The target is a polymer-forming cytoskeletal protein from Chloroflexota.

Target sequence: MVDVIDSPASDRIENVIGPTATFIGELKCDGGVRVDGVFQGTLETMGNIIIGETAKVAADIVGRNISISGAVKGNINAMGRLEILSTGIVWGDIEVASFLIDEGGVFSGRSEMPVEFEPLLLAGEKEPQRLTEGRDDEHEGEDVAIT

Starting minibinder sequence: RERIEYYERLGDLEARLTINPDGSSVLEVHITAPPGPEDARRIRAMVALQDAMHREYLAALRQ

Predicted starting complex, target first:
């Protein structure tokens, strides 16, 4: 039975990598994913991702809201919020709409928050609107925006 | 608008938050050893600052 509100459907876990499991490869799905074991490769979903306290993840991760209580190394793209909980440890580069880290959580790497976040799952619209925000050219037109 | 930079370096922690003129931001956090409680708190503060600045910018655009 599927409820009308997208929150219940988008929060439903469809795939679980259990605490004794080792997964190496590419997992792509539409619903929620929970990882409690070892995951290596690529994890991509339209739904939410929960990385449990026992998880060890070395992967590129794409999801909606991502909650991390375990260890993650890799690139993370969260279309919504990325939360690093009190036992969570993240090494890598992330791109997110919102970023929160609880007391005890650890992050090392680069966190980028773009103004026009375009979810990977909706990439059919190739950024034409971003070029017409009424600002000056965004090539190197940020002037002295030197890294 | 101006590019704004917040920088912090203490012990094994180095962090830099850059707010670009277009409202986007980049937070870079580098640690050379597992952070102690103080470094962990500072990392959390910089993350909260990036998030708050971004949220405030987006709210201003909706005005």
């Amino acid at each position: 039975m599927v409820d009308v509100i997208d929150s219940p459907a988008s929060d439903r876990i469809e795939n679980v990598i259990g605490p004794t499991a080792t997964f190496i490869g590419e997992l792509k799905c539409d619903g929620g994913v929970r990882v409690d074991g070892v995951f290596q490769g690529t994890l991509e979903t339209m739904g939410n991702i929960i990385i449990g306290e026992t998880a060890k993840v070395a992967a590129d991760i794409v999801g909606r809201n991502i909650s991390i209580s375990g260890a993650v190394k890799g690139n993370i793209n969260a279309m919504g919020r990325l939360e690093i909980l009190s036992t969570g440890i993240v090494w890598g580069d992330i791109e997110v709409a919102s970023f929160l880290i609880d007391e005890g959580g650890v992050f090392s790497g680069r966190s980028e928050m773009p103004v026009e976040f375009e979810p990977l799952l909706l990439a059919g619209e190739k950024e034409p609107q971003r070029l017409t925000e009424g600002r000056d050219d965004e090539h190197e037109g940020e002037d002295v925006a030197i890294t | 608008r101006e590019r704004i930079e917040y920088y912090e370096r203490l012990g094994d922690l180095e962090a830099r938050l850059t707010i670009n003129p277009d409202g986007s931001s980049v937070l870079e956090v580098h640690i050379t050893a597992p952070p102690g409680p103080e470094d962990a708190r500072r990392i959390r503060a910089m993350v909260a600052l990036q998030d708050a600045m971004h949220r405030e910018y987006l709210a201003a655009l909706r005005q």

All structures and binding outcomes described here are computed predictions, and none comes from an experiment.

## Mutant 1: A40L

In silico, the A40L mutant's affinity improves over the starting design. A40, in the binder's helix, has no stable contact with the target. Leucine reaches target G104 and V106, and the binder adjusts its position. The longer nonpolar side chain probably covers a surface that alanine leaves exposed. A40L is carried forward.

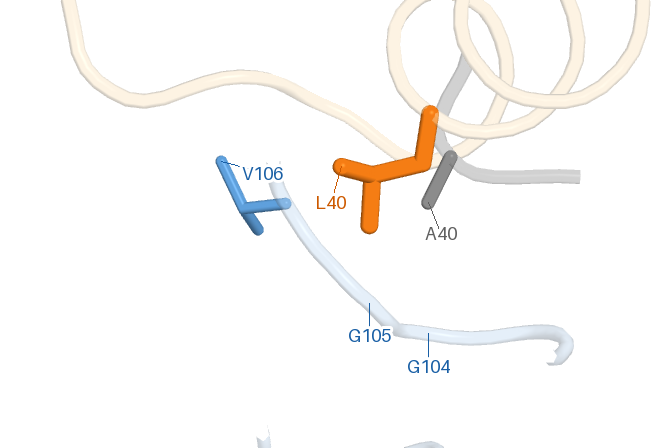
A40L near target G104, G105 and V106, with the old side chain gray, the new one orange and target residues blue. These views use one predicted model apiece and draw its polar contacts as dashes; the description keeps to bonds found in a majority of the models.

## Mutant 2: V47A

With V47A, predicted binding is about the same as for the best design so far. Valine in the binder's helix lies against target F99, L100 and I101. Alanine keeps F99 and I101 but loses L100, while binder E28 gains contact with target R110. A smaller nonpolar group appears sufficient here, but V47A is not kept.

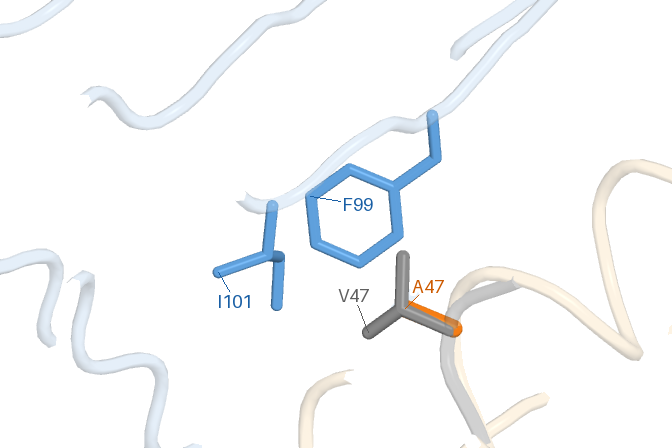
V47A with target F99 and I101.

## Mutant 3: S24R

Relative to the best design so far, S24R makes the modelled interaction neither stronger nor weaker. S24, on the binder's third strand, rests against target P114. Arginine instead forms a salt bridge with target E112, and the binder moves. Exposed salt bridges compete with water, so this one may only offset the lost proline contact. Serine stays.

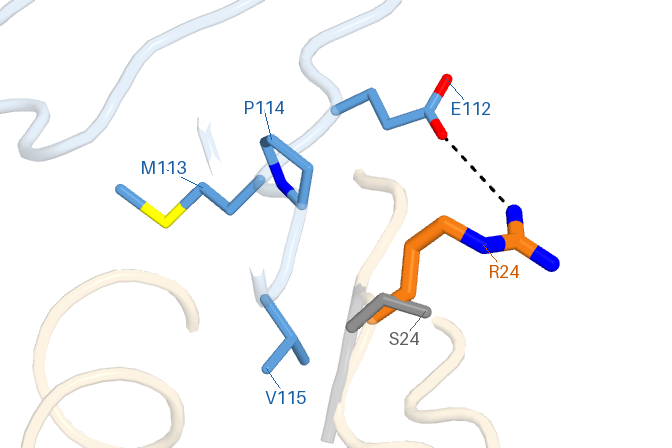
S24R with target E112, M113, P114 and V115.

## Mutant 4: I31L

The I31L mutant's computed affinity exceeds that of the best design so far. Isoleucine on the binder's third strand sits against target S108, whereas leucine only grazes V106, F107 and S108. These light contacts do not readily explain the gain, although leucine's different branching may help the binder settle into its altered position. I31L joins A40L.

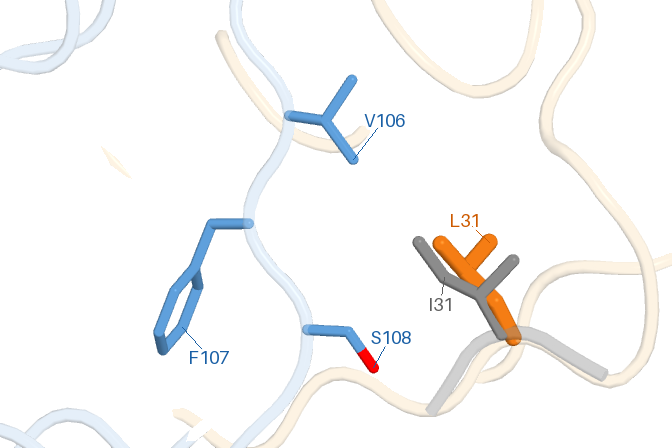
I31L with target V106, F107 and S108.

## Mutant 5: R1L+L40D

With R1L+L40D, predicted binding suffers. Neither residue at the binder's N-terminus makes a lasting target contact. At position 40, aspartate trades leucine's packing against target G104 and V106 for a hydrogen bond to the G104 backbone, and brings a negative charge near target E103. The binder shifts, and its R44 loses a hydrogen bond to the target's I101 backbone. Repulsion and lost packing are plausible causes, though the mutations are not tested separately. Both are discarded.

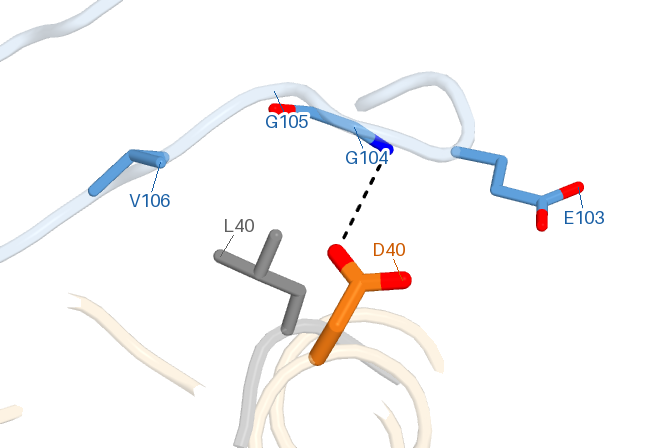
L40D with target E103, G104, G105 and V106.

## Mutant 6: Q50R+D51Q

Compared with the best design so far, Q50R+D51Q makes the predicted interaction far weaker. Both positions lie in the binder's helix. R50 keeps glutamine's hydrogen bonds to target S111 and its contact with M113. Q51 still touches target S98 and F99, but replaces aspartate's hydrogen bonds to S98 and the F99 backbone with a bond to the A97 backbone.

As the binder repositions, its V26, V47 and Y57 lose contact with target E112, L100 and V115, respectively, while its D22 and L61 reach target V115 and F117. The lost hydrogen bonds, arginine's bulk or both may be responsible. Neither mutation is kept.

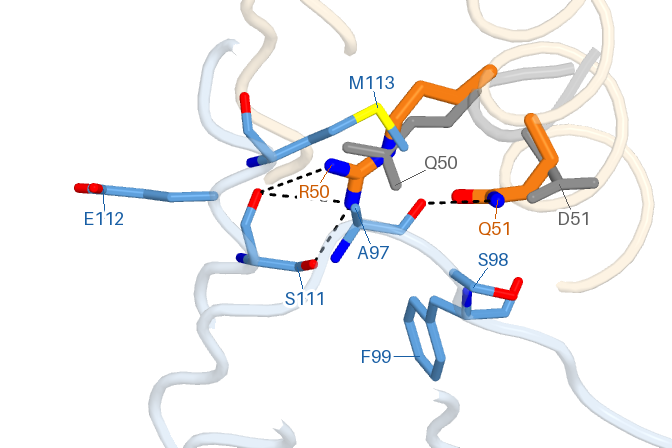
Q50R+D51Q with target A97, S98, F99, S111, E112 and M113.

## Mutant 7: S24R

In silico, S24R, now in the A40L+I31L background, is on par with the best design so far. Arginine again exchanges serine's contact with target P114 for a salt bridge to E112. The binder shifts and its D51 gains contact with target M113, without evident benefit. S24 is retained.

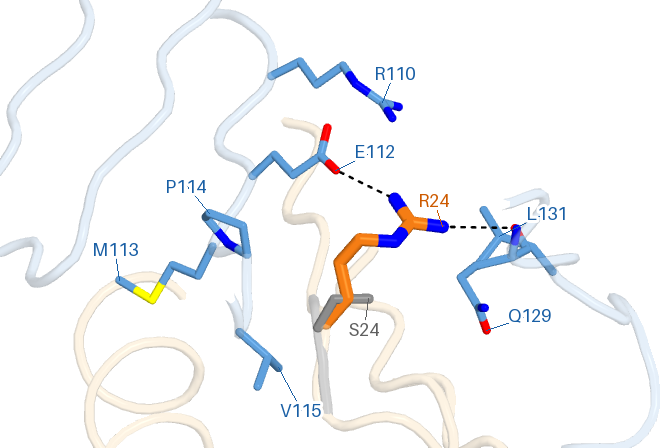
S24R with nearby target residues, including R110, E112, M113 and P114.

## Mutant 8: D51E

With D51E, predicted binding is essentially unaffected. Glutamate preserves the binder's hydrogen bonds to target S98 and the F99 backbone, while its packing moves from F99 to S98. The carboxylate seems to serve equally well on a longer side chain, given some movement of the binder. The best design so far is unchanged.

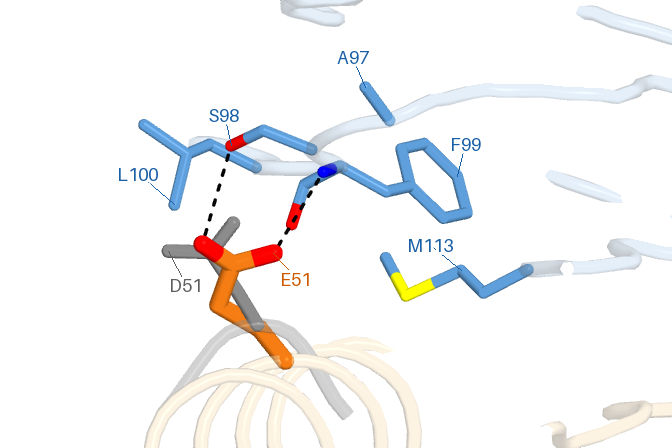
D51E with target A97, S98, F99, L100 and M113.

## Mutant 9: A15M+D51E

Relative to the best design so far, A15M+D51E makes the modelled interaction stronger. E51 bonds to target S98 and the F99 backbone as it does in mutant 8. Position 15, on the binder's second strand, has no persistent target contact as either alanine or methionine, so the contacts do not explain the gain. Since D51E alone is neutral, A15M probably contributes, alone or together with E51, perhaps through the binder's internal packing and the accompanying change in position. Both are carried forward.

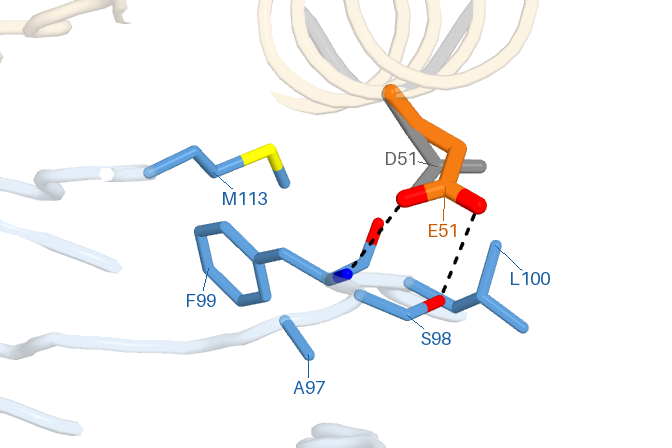
D51E, from the A15M+D51E mutant, with target A97, S98, F99, L100 and M113.

## Mutant 10: H30T

The H30T mutant's computed affinity roughly matches that of the best design so far. Histidine and threonine, on the binder's third strand, each only brush target S108, which suggests that this side chain contributes little. H30 stays.

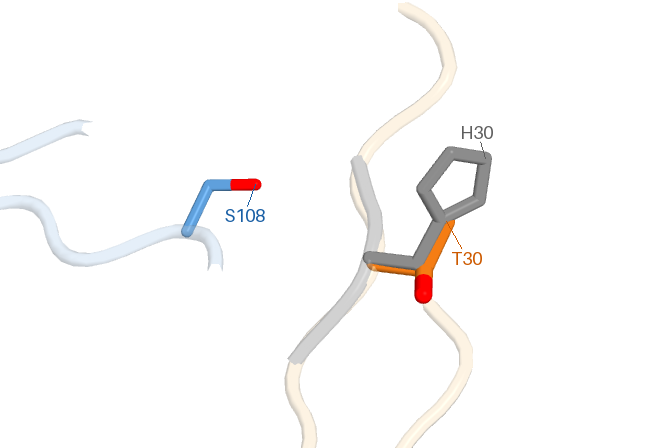
H30T with target S108.

## Mutant 11: H54F

With H54F, predicted binding declines. Both rings extend from the binder's helix to target M113 and V115, so the contacts do not account for the loss. Although phenylalanine might be expected to suit these nonpolar partners, the binder shifts, and the smaller, more polar histidine may simply fit better. H54F is dropped.

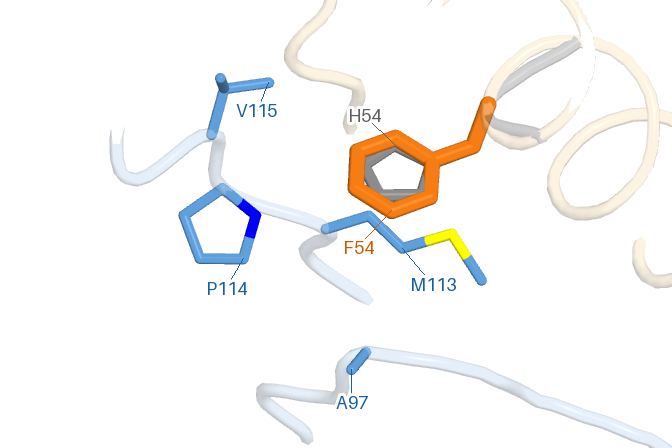
H54F with target A97, M113, P114 and V115.

## Mutant 12: S24R

Against the best design so far, which now includes A15M+D51E, S24R leaves the predicted interaction about as strong. The binder moves, and arginine once more gives up target P114 to pair with E112. The exchange appears even in each background tested, and serine remains.

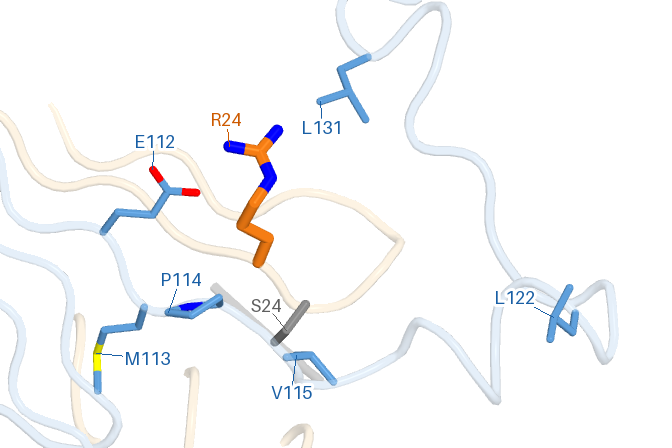
S24R with nearby target residues, including E112, M113, P114 and V115.

## Mutant 13: D12G

In silico, the D12G mutant's affinity is level with that of the best design so far. Position 12 lies in a binder loop and has no stable target contact before or after. Removing the charge and adding flexibility there seems to matter little, despite a change in the binder's placement. D12G is not kept.

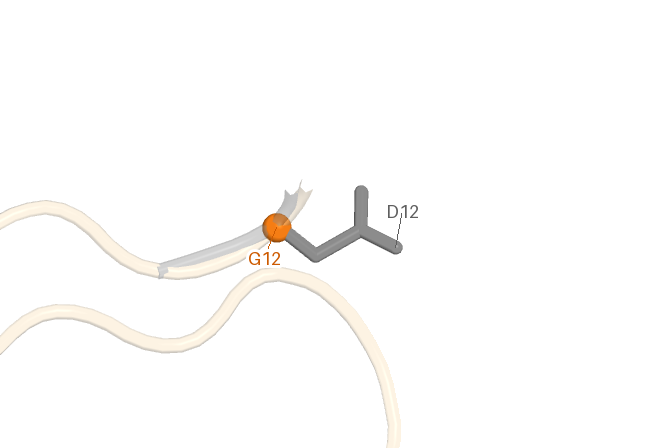
D12G, with no target residue close enough to be drawn.

## Mutant 14: S24R+V47A

With S24R+V47A, predicted binding shows no clear change. In the shifted complex, binder R24 leaves target P114 and forms the E112 salt bridge, but also approaches the like charge of target R110. Binder A47 keeps target F99 and I101 and loses L100. The mutations are neutral together, as they are singly in earlier backgrounds, and neither is adopted.

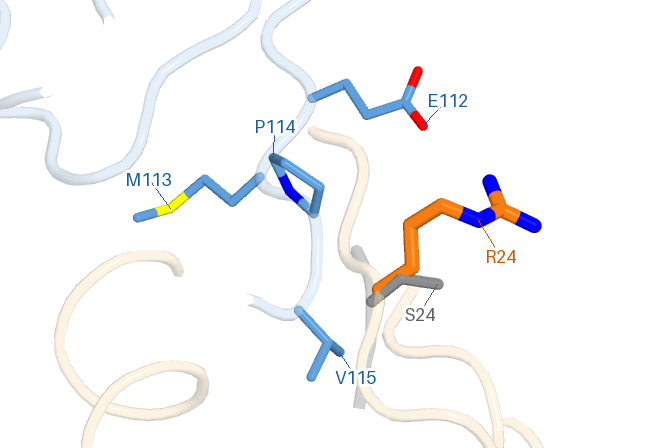
S24R, from the S24R+V47A mutant, with target E112, M113, P114 and V115.

## Mutant 15: Y6Q+V29E

Relative to the best design so far, Y6Q+V29E makes the modelled interaction much weaker. Position 6, on the binder's first strand, makes no lasting target contact with either residue. On the third strand, E29 keeps valine's backbone hydrogen bonds to target S108 and G109 and still touches F107, but loses the packing against S108 as the binder shifts. Placing a charge against the nonpolar F107 is probably costly, and glutamate favors strands less than valine does. Y6Q could also disturb the binder's fold, and the effects cannot be separated. Both are discarded.

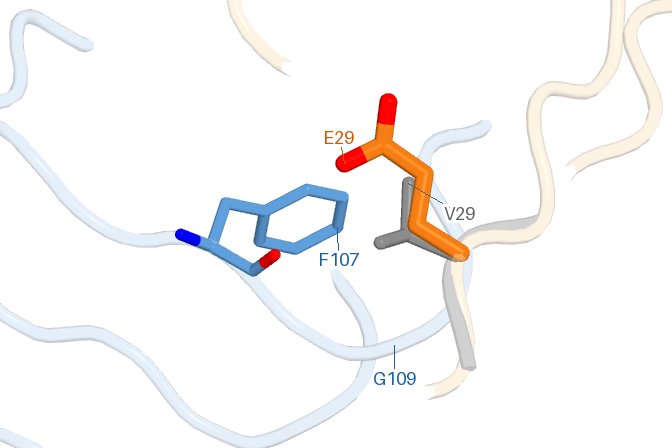
V29E with target F107 and G109.

## Mutant 16: L31Q

The L31Q mutant's computed affinity falls below that of the best design so far. Glutamine retains the binder's glancing contacts with target V106 and S108 but loses F107, and the binder moves. A polar amide probably suits this largely nonpolar patch less well. Leucine's advantage over both isoleucine and glutamine suggests that shape matters along with hydrophobicity. L31 stays.

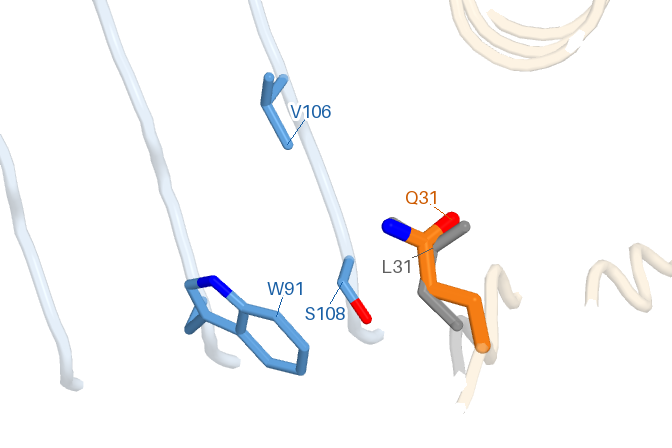
L31Q with target W91, V106 and S108.

## Final design and target preferences

The best design overall is mutant 9, which carries A15M+I31L+A40L+D51E. It is predicted to bind far more strongly than the starting design, and its interface is modelled with confidence.

Final sequence: RERIEYYERLGDLEMRLTINPDGSSVLEVHLTAPPGPEDLRRIRAMVALQEAMHREYLAALRQ

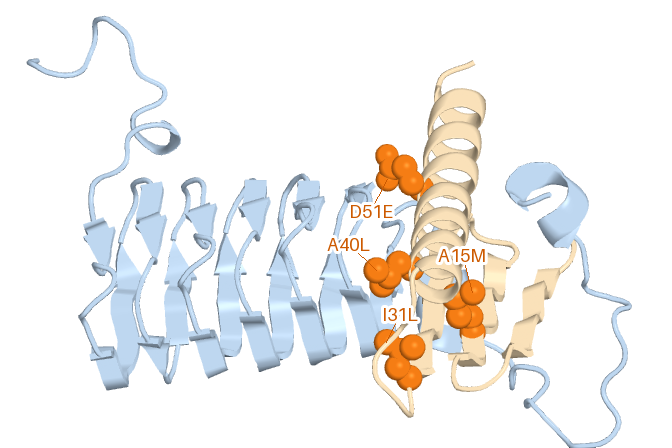
The final complex, with the target pale blue, the binder pale orange and side chains that differ from the start as orange spheres.

The predictions favor a binder that pairs a strand with the target's strand and lays a helix alongside. Binder S25, L27 and V29 make backbone hydrogen bonds with target M113, S111 and G109, respectively, and V29 supplies a nonpolar side chain against F107. Leucine is the preferred residue among those tested at binder positions 31 and 40, near target V106.

Along the binder's helix, the models retain R44 against target I101 to E103, a small nonpolar residue at 47 against F99 and I101, and Q50 bonded to S111. Either aspartate or glutamate at 51 engages target S98 and the F99 backbone. Binder H54, Y57 and L61 cover target M113, V115 and F117. Away from the interface, M15 is favored in combination with E51.

The predictions argue against glutamine at binder position 31 and phenylalanine at 54. Acidic residues at 29 or 40 and the Q50R+D51Q pair also look unfavorable, although that evidence comes from double mutants. A salt bridge from binder position 24 to target E112 brings no predicted advantage.